Minibinder designs against endoribonuclease L-PSP

The target was endoribonuclease L-PSP from Bacillales.

Target sequence: MQSLQREIINPSSIHDPIGYTHITIPKGKKIVFIAGQVAWDKNLQVVEVGDLAKQTDMVYQNIEQALIEIGATWDHIAKTTIFTTQPHEYEIIGSVTAKYFGDIPPPSQTIVGVMGLALPEFLIEIEVTVVMEE

Starting binder sequence: GERRPPPKIVTVERRSDDLPEPQLVELEVQFTLTDDTVTITVTDGDDTYSQKFWKSGDADLNGREFVVVVEDEDGDIVPLLRVIAVDLN

Backbone model:
Amino acid sequence: MQSLQREIINPSSIHDPIGYTHITIPKGKKIVFIAGQVAWDKNLQVVEVGDLAKQTDMVYQNIEQALIEIGATWDHIAKTTIFTTQPHEYEIIGSVTAKYFGDIPPPSQTIVGVMGLALPEFLIEIEVTVVMEE
Amino acid sequence: GERRPPPKIVTVERRSDDLPEPQLVELEVQFTLTDDTVTITVTDGDDTYSQKFWKSGDADLNGREFVVVVEDEDGDIVPLLRVIAVDLN
Repeated sequence: MQSLQREIINPSSIHDPIGYTHITIPKGKKIVFIAGQVAWDKNLQVVEVGDLAKQTDMVYQNIEQALIEIGATWDHIAKTTIFTTQPHEYEIIGSVTAKYFGDIPPPSQTIVGVMGLALPEFLIEIEVTVVMEE
Repeated sequence: GERRPPPKIVTVERRSDDLPEPQLVELEVQFTLTDDTVTITVTDGDDTYSQKFWKSGDADLNGREFVVVVEDEDGDIVPLLRVIAVDLN
């Protein structure tokens, strides 16, 4: 299955990925960096404390708002980098991620466990790199 | 091609604010496989929920753990079920 904005390649010589892709080659030349998103509301309150699924969902809602602002879609995301204090729960993170990408092939992904994020109540931070045509 | 191994019944505990003890609930779990996707459909009485994941071609799913998340009535995301895939290949 093909993306309209990205070429996706999973070399057969590398382990089979589930819920991400090994190689994402965007078609455009306008590179956009979206700052890492966390589960903060507009009043700088950490929301959904202790709930990884709900914090992940809010993080992706924040990313969606950034995409809307620049006229991009999930199909423009070339790379996702995920920092979490709960790397053993990567299946929950993956399931929420799959909800947002839907039928669009997911991009290349890195997920890393960290000892902590900027505030102790943040369980996850996600940054994305977007590429658009221009 | 689409493949549908036979569905399986999974018994889970469900806690309710209305009841002092958790209740056992039977859920029907159906895996549906294509060349590049795996879809997990959970039937809970009259309700059905689906979660789709991308996969590479002939990825071996057995032993792999999946979590199905759903939206509740308030629009909140909650984990519904954690399953380990068996006998899919």

Every structure and outcome here was computed, so all statements about binding are predictions rather than measurements.

The first design changed binder leucine 19 to aspartate and scored level with the starting binder, which remained the incumbent, or best design so far. Neither side chain made a lasting contact with the target from this loop position, which may be why the added charge was tolerated.

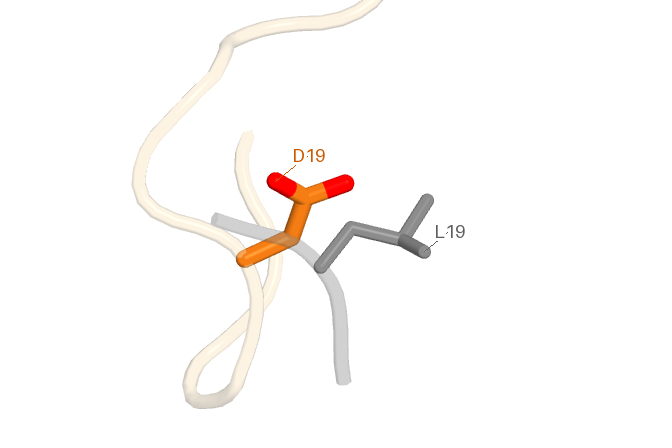
Leucine 19 to aspartate, with the old binder laid onto the new pose, the old side chain gray and the new one orange; target residues, blue in close-ups, were too distant to draw. Each close-up shows one of several predicted models, with close polar atoms joined by dashes; only those that persist from model to model count as bonds in the text.

Changing tryptophan 54 to arginine and arginine 64 to leucine was expected to hurt badly. In the incumbent, Trp54 on strand 4 lay against the target's Met1, Pro105 and Pro106 and formed a backbone hydrogen bond with its Gly19, while Arg64 on strand 5 rested on target Ile18. The variant could not be placed reliably. A charged arginine seemed a poor substitute for an aromatic ring against prolines, though either mutation could have contributed.

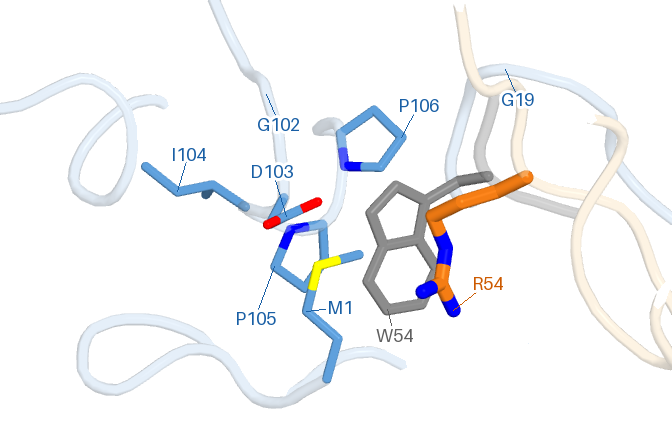
Tryptophan 54 to arginine, with target Met1, Gly19 and Gly102 through Pro106.

A design with aspartate 36 to glutamate and leucine 61 to phenylalanine scored far below the incumbent. Both sat in binder loops, where Asp36 had hydrogen bonded to the backbone of target Met1 and Leu61 had touched target Ile18. Each mutation kept the general chemistry but added size, so crowding was possible, but there was no dependable model of the complex in which to check.

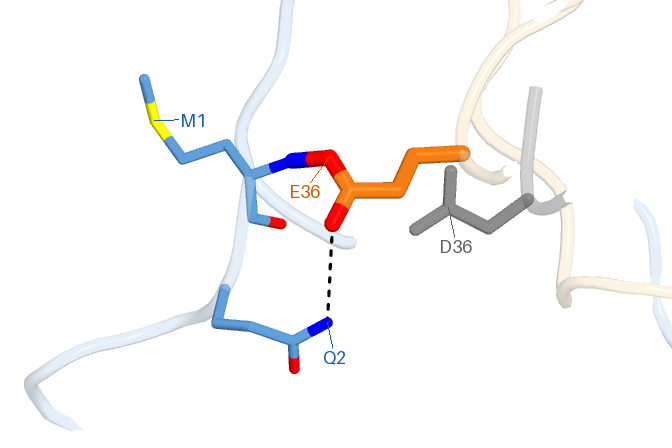
Aspartate 36 to glutamate, with target Met1 and Gln2.

Proline 5 to leucine was expected neither to help nor to hurt. This loop residue near the binder's amino terminus had no consistent partner on the target before or after.

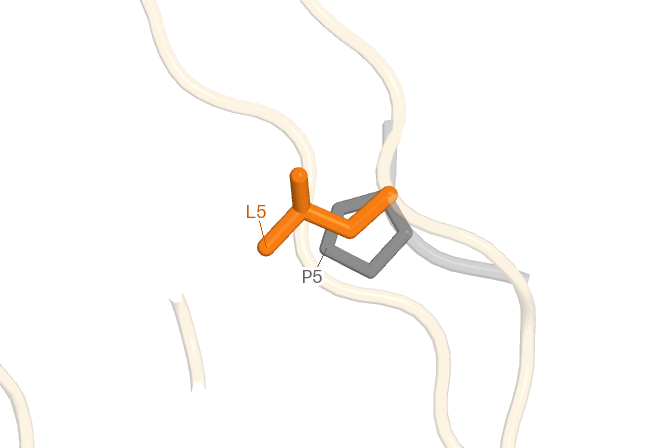
Proline 5 to leucine, with no target residue near enough to draw.

Glutamine 51 to tyrosine, paired with alanine 59 to phenylalanine, scored far below the incumbent. Binder Gln51 on strand 4 had lain against target Ser95 and hydrogen bonded to its backbone, and the binder's small loop residue Ala59 had sat against target Asp16. The variant's position on the target was uncertain. One or both sites may have lacked room for an aromatic ring.

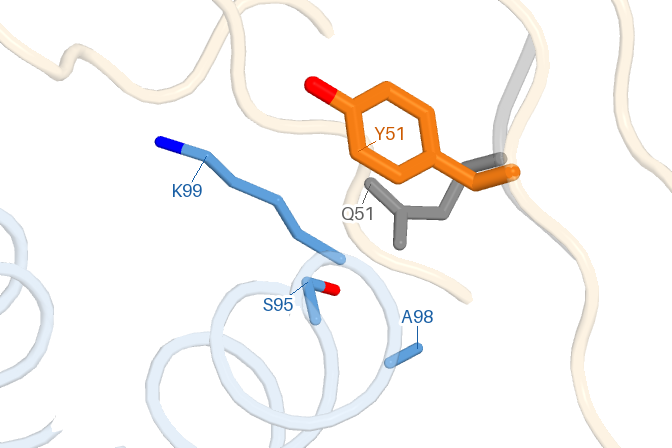
Glutamine 51 to tyrosine, with target Ser95, Ala98 and Lys99.

With glutamine 51 to valine and phenylalanine 53 to glutamine, the next design scored below the incumbent. Both strand 4 residues had faced a target helix, Gln51 meeting its Ser95 and Phe53 covering its Ser95 and Ala98. No trustworthy complex emerged. Valine could not supply a side-chain hydrogen bond and glutamine lacked the ring's nonpolar face, so either loss might have mattered.

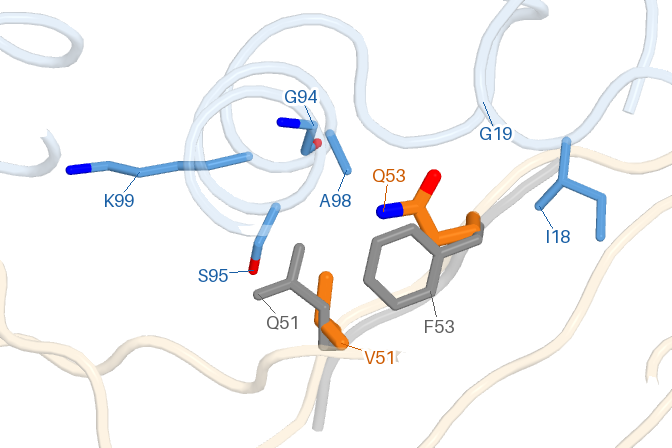
Phenylalanine 53 to glutamine and glutamine 51 to valine, with target Ile18, Gly19, Gly94, Ser95, Ala98 and Lys99.

Glutamate 65 to leucine scored about even with the incumbent and was not kept. On binder strand 5, Glu65 had sat close to the like charge of target Glu91, whereas leucine simply leaned against that residue. Binder Gln51, Val67 and Val69 also gained contacts with target Ser95. The tidier interface brought no advantage, suggesting that the repulsion had cost little.

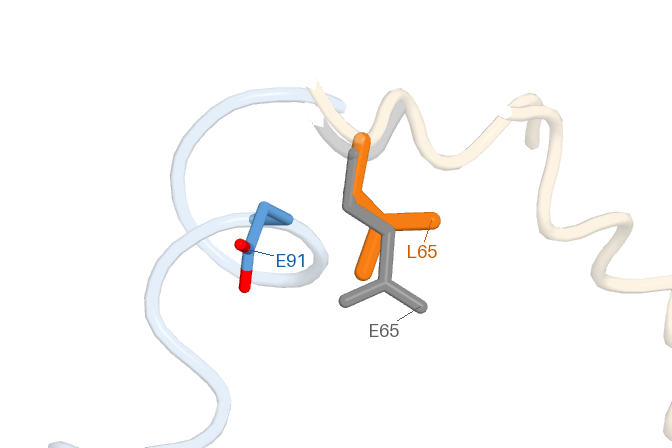
Glutamate 65 to leucine, with target Glu91.

Together, phenylalanine 53 to glutamine and tryptophan 54 to methionine were expected to hurt greatly. The binder lost adjacent rings that had covered the target's Ser95 and Ala98 and its Met1, Pro105 and Pro106. The prediction settled on no clear arrangement, plausibly because flexible side chains could not replace those broad, rigid surfaces.

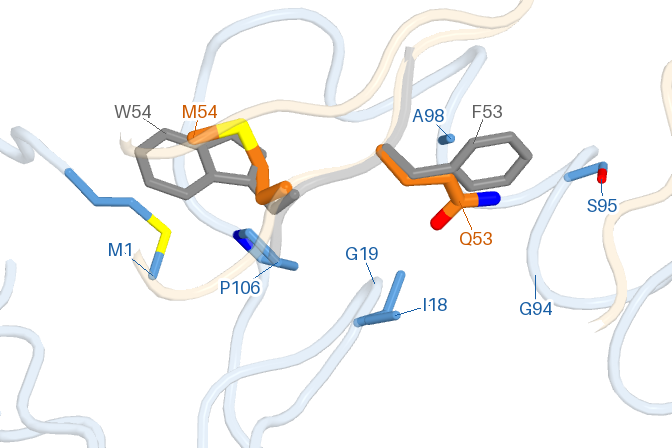
Tryptophan 54 to methionine and phenylalanine 53 to glutamine, with target residues including Met1, Ser95, Ala98 and Pro106.

Tryptophan 54 to leucine, made alone, scored below the incumbent. The binder again had no reliable placement. Because leucine was also hydrophobic, this mutation suggested that the target patch of Met1, Pro105 and Pro106 needed the size or flatness of tryptophan as well as its nonpolar character.

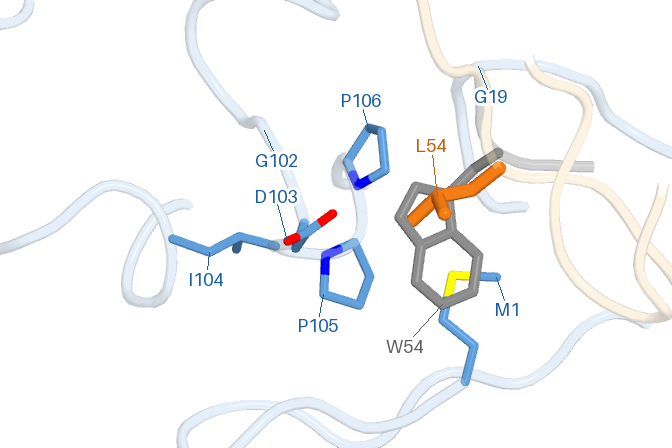
Tryptophan 54 to leucine, with target Met1, Gly19 and Gly102 through Pro106.

Aspartate 58 to histidine scored above the incumbent and was carried forward. This binder loop residue only grazed target Asp16 in either form, although removing a negative charge near that aspartate may have helped. Elsewhere, binder Gln51 gained a hydrogen bond to target Ser95, and binder Asp17 formed a salt bridge with target Lys54 while approaching the like charge of target Asp51. Binder Asp76 was no longer close to target Glu48, and binder Ile77 and Pro79 lost touch with target Lys99 and Ala53, respectively. The benefit may therefore have been indirect.

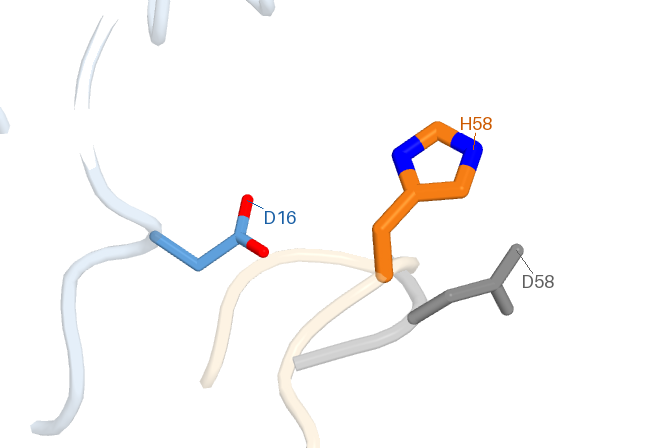
Aspartate 58 to histidine, with target Asp16.

Combining proline 5 to leucine with leucine 19 to aspartate gave a design that scored below the new incumbent. Each had been neutral in the starting binder, and neither loop position engaged the target now. Several recent shifts reversed, including the salt bridge from binder Asp17 to target Lys54, and binder Val67 came away from target Ser95. Contacts at the mutated sites did not explain the result.

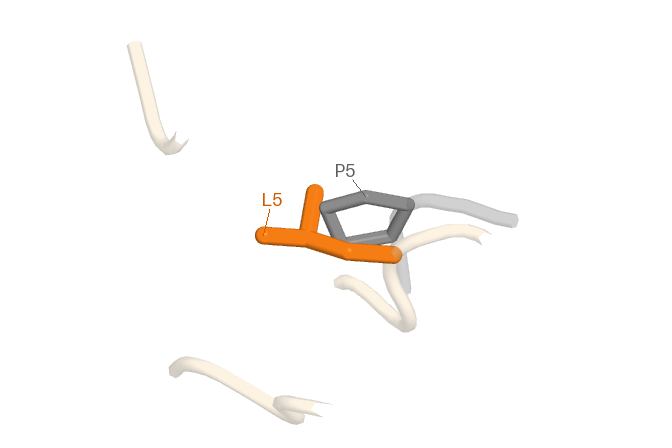
Proline 5 to leucine, with no target residue within drawing distance.

Glutamine 51 to asparagine with alanine 59 to valine was expected to hurt. Binder Gln51 had hydrogen bonded to target Ser95, but the shorter Asn51 only brushed that residue and target Lys99. Binder Val59 kept alanine's contact with target Asp16 but not with Ile18, and binder Ser56 stopped resting against Asp16. The amide may have needed glutamine's reach, though the two mutations were not separated.

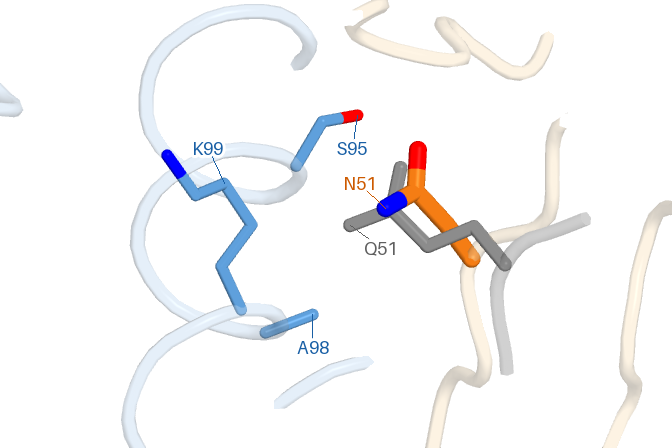
Glutamine 51 to asparagine, with target Ser95, Ala98 and Lys99.

A design carrying glutamine 51 to valine and tryptophan 54 to serine scored far below the incumbent. It gave up both the amide that bonded to target Ser95 and the ring that covered target Pro105 and Pro106. No convincing complex was predicted, consistent with strand 4 having lost its hold on two parts of the target.

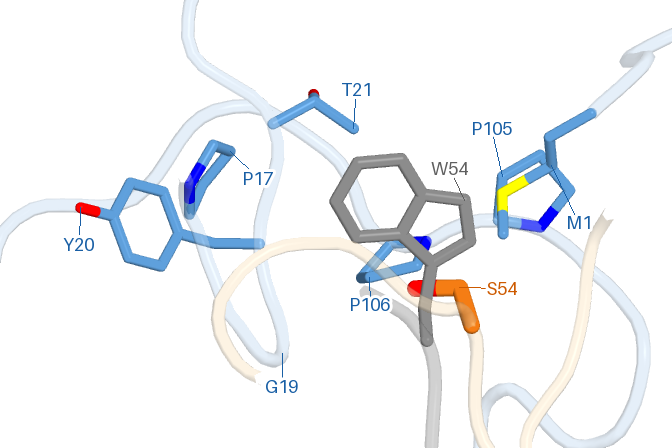
Tryptophan 54 to serine, with the variant laid onto the earlier design's pose and target residues including Met1, Gly19, Pro105 and Pro106.

Changing lysine 55 to valine and isoleucine 77 to phenylalanine, both in binder loops, was expected to hurt. Position 55 touched target Ile18 either way, and Phe77 kept isoleucine's contacts with target Ala53 and Asp57 while adding Val96 and Lys99. However, binder Phe53 lost target Ala98, and binder Ser56 lost its hydrogen bond and packing with target Asp16. The local gain may have come at the expense of the overall fit.

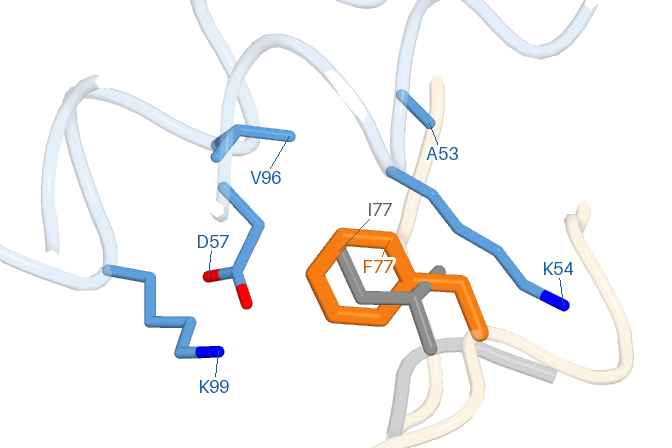
Isoleucine 77 to phenylalanine, with target Ala53, Lys54, Asp57, Val96 and Lys99.

Leucine 19 to aspartate with proline 79 to alanine scored far above the incumbent, and both mutations were kept. Neither position held a stable target contact before or after, and binder Val69 lost a backbone hydrogen bond to target Ser95, so the contacts did not explain the gain. Position 79 lay in binder strand 6, where replacing proline restored a backbone amide hydrogen and might have steadied the sheet. Asp19 had not helped earlier, but Ala79 was never tried alone, so the credit belonged to the pair.

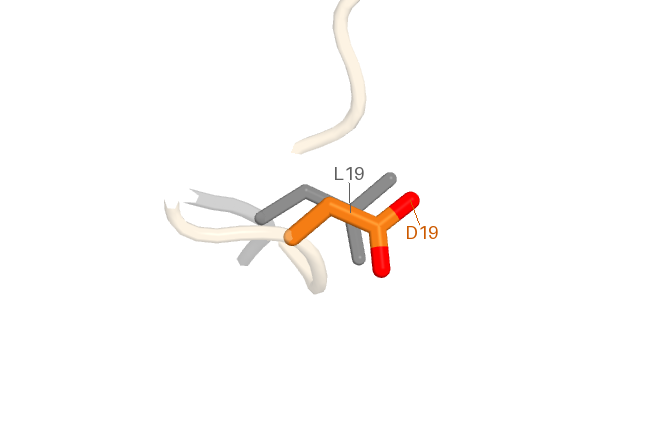
Leucine 19 to aspartate, with no target residue close enough to show.

Lysine 52 to leucine scored on a par with this incumbent and was not adopted. Binder Lys52 on strand 4 had formed a salt bridge with target Asp103, while leucine only skimmed target Ala98 and Gly102. The bridge appeared dispensable, as charge pairs often are when water competes for them.

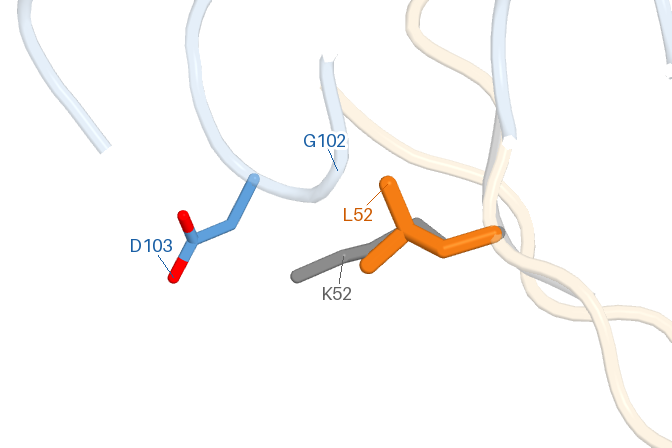
Lysine 52 to leucine, with target Gly102 and Asp103.

The pairing of aspartate 17 to phenylalanine and lysine 55 to isoleucine scored below the incumbent. Binder Phe17 lay against target Asp51 and Lys54, removing the repulsion with the former but also the salt bridge with the latter. Binder Ile55 pressed on target Ile18, which lysine had only just reached. A nonpolar ring may have suited the charged patch poorly, although the loss of Lys55 could also have been responsible.

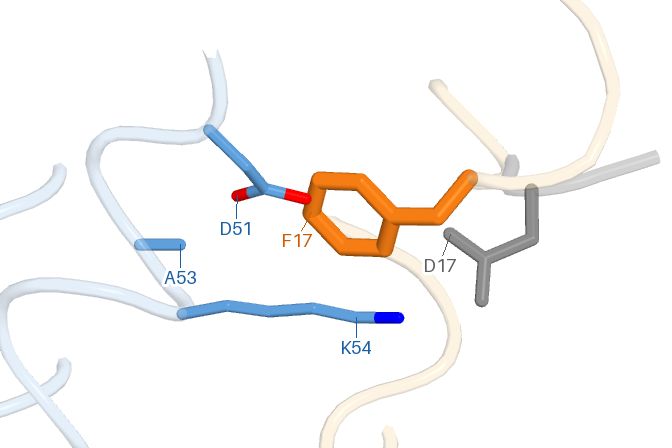
Aspartate 17 to phenylalanine, with target Asp51, Ala53 and Lys54.

Valine 68 to histidine was expected to hurt. This residue on binder strand 5 made only glancing contact with target Ser95 in both forms, so the interface offered no explanation. Valine's strong preference for strands may have mattered to the binder's own fold.

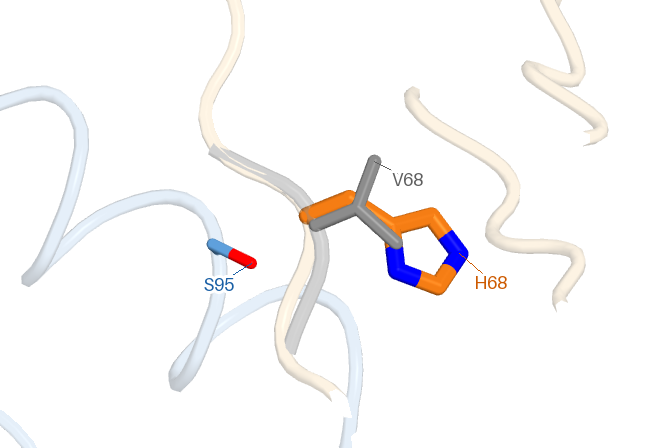
Valine 68 to histidine, with target Ser95.

The best design overall carried leucine 19 to aspartate, aspartate 58 to histidine and proline 79 to alanine. It scored far above the starting binder, and its interface was predicted with confidence.

Final binder sequence: GERRPPPKIVTVERRSDDDPEPQLVELEVQFTLTDDTVTITVTDGDDTYSQKFWKSGHADLNGREFVVVVEDEDGDIVALLRVIAVDLN

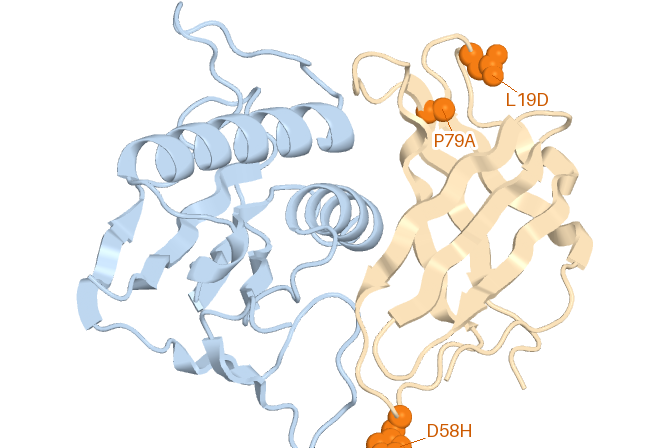
The whole final complex, with the target pale blue, the binder pale orange and the side chains that differ from the start as orange spheres.

Taken together, the predictions favored a binder anchored by strand 4. The clearest preference was for tryptophan at binder position 54, which in the final model lay along target Asp103 through Pro106 and hydrogen bonded to the backbones of target Gly19 and Gly102. Paired mutations also pointed to an aromatic ring at 53, over target Ser95 and Ala98, and a long amide at 51, reaching target Ser95. Around these, binder Ala59, Leu61, Arg64 and Phe66 enclosed target Ile18, binder Ser56 bonded to target Asp16 and Pro17, and binder Val67 and Val69 lay on the helix bearing Ser95. Salt bridges joined binder Asp17 to target Lys54, binder Glu71 to target Lys99, and binder Arg15 and Arg82 to target Glu89, though none of these was tested in isolation.

The predictions tolerated leucine at binder positions 52 and 65. They disfavored designs that replaced Gln51, Phe53 or Trp54, put histidine at 68, or included phenylalanine at 17, 59, 61 or 77, each phenylalanine having been tried alongside another mutation. What they favored was leaving the central contacts intact, with histidine at 58 on the rim and with aspartate at 19 and alanine at 79 together outside the direct interface.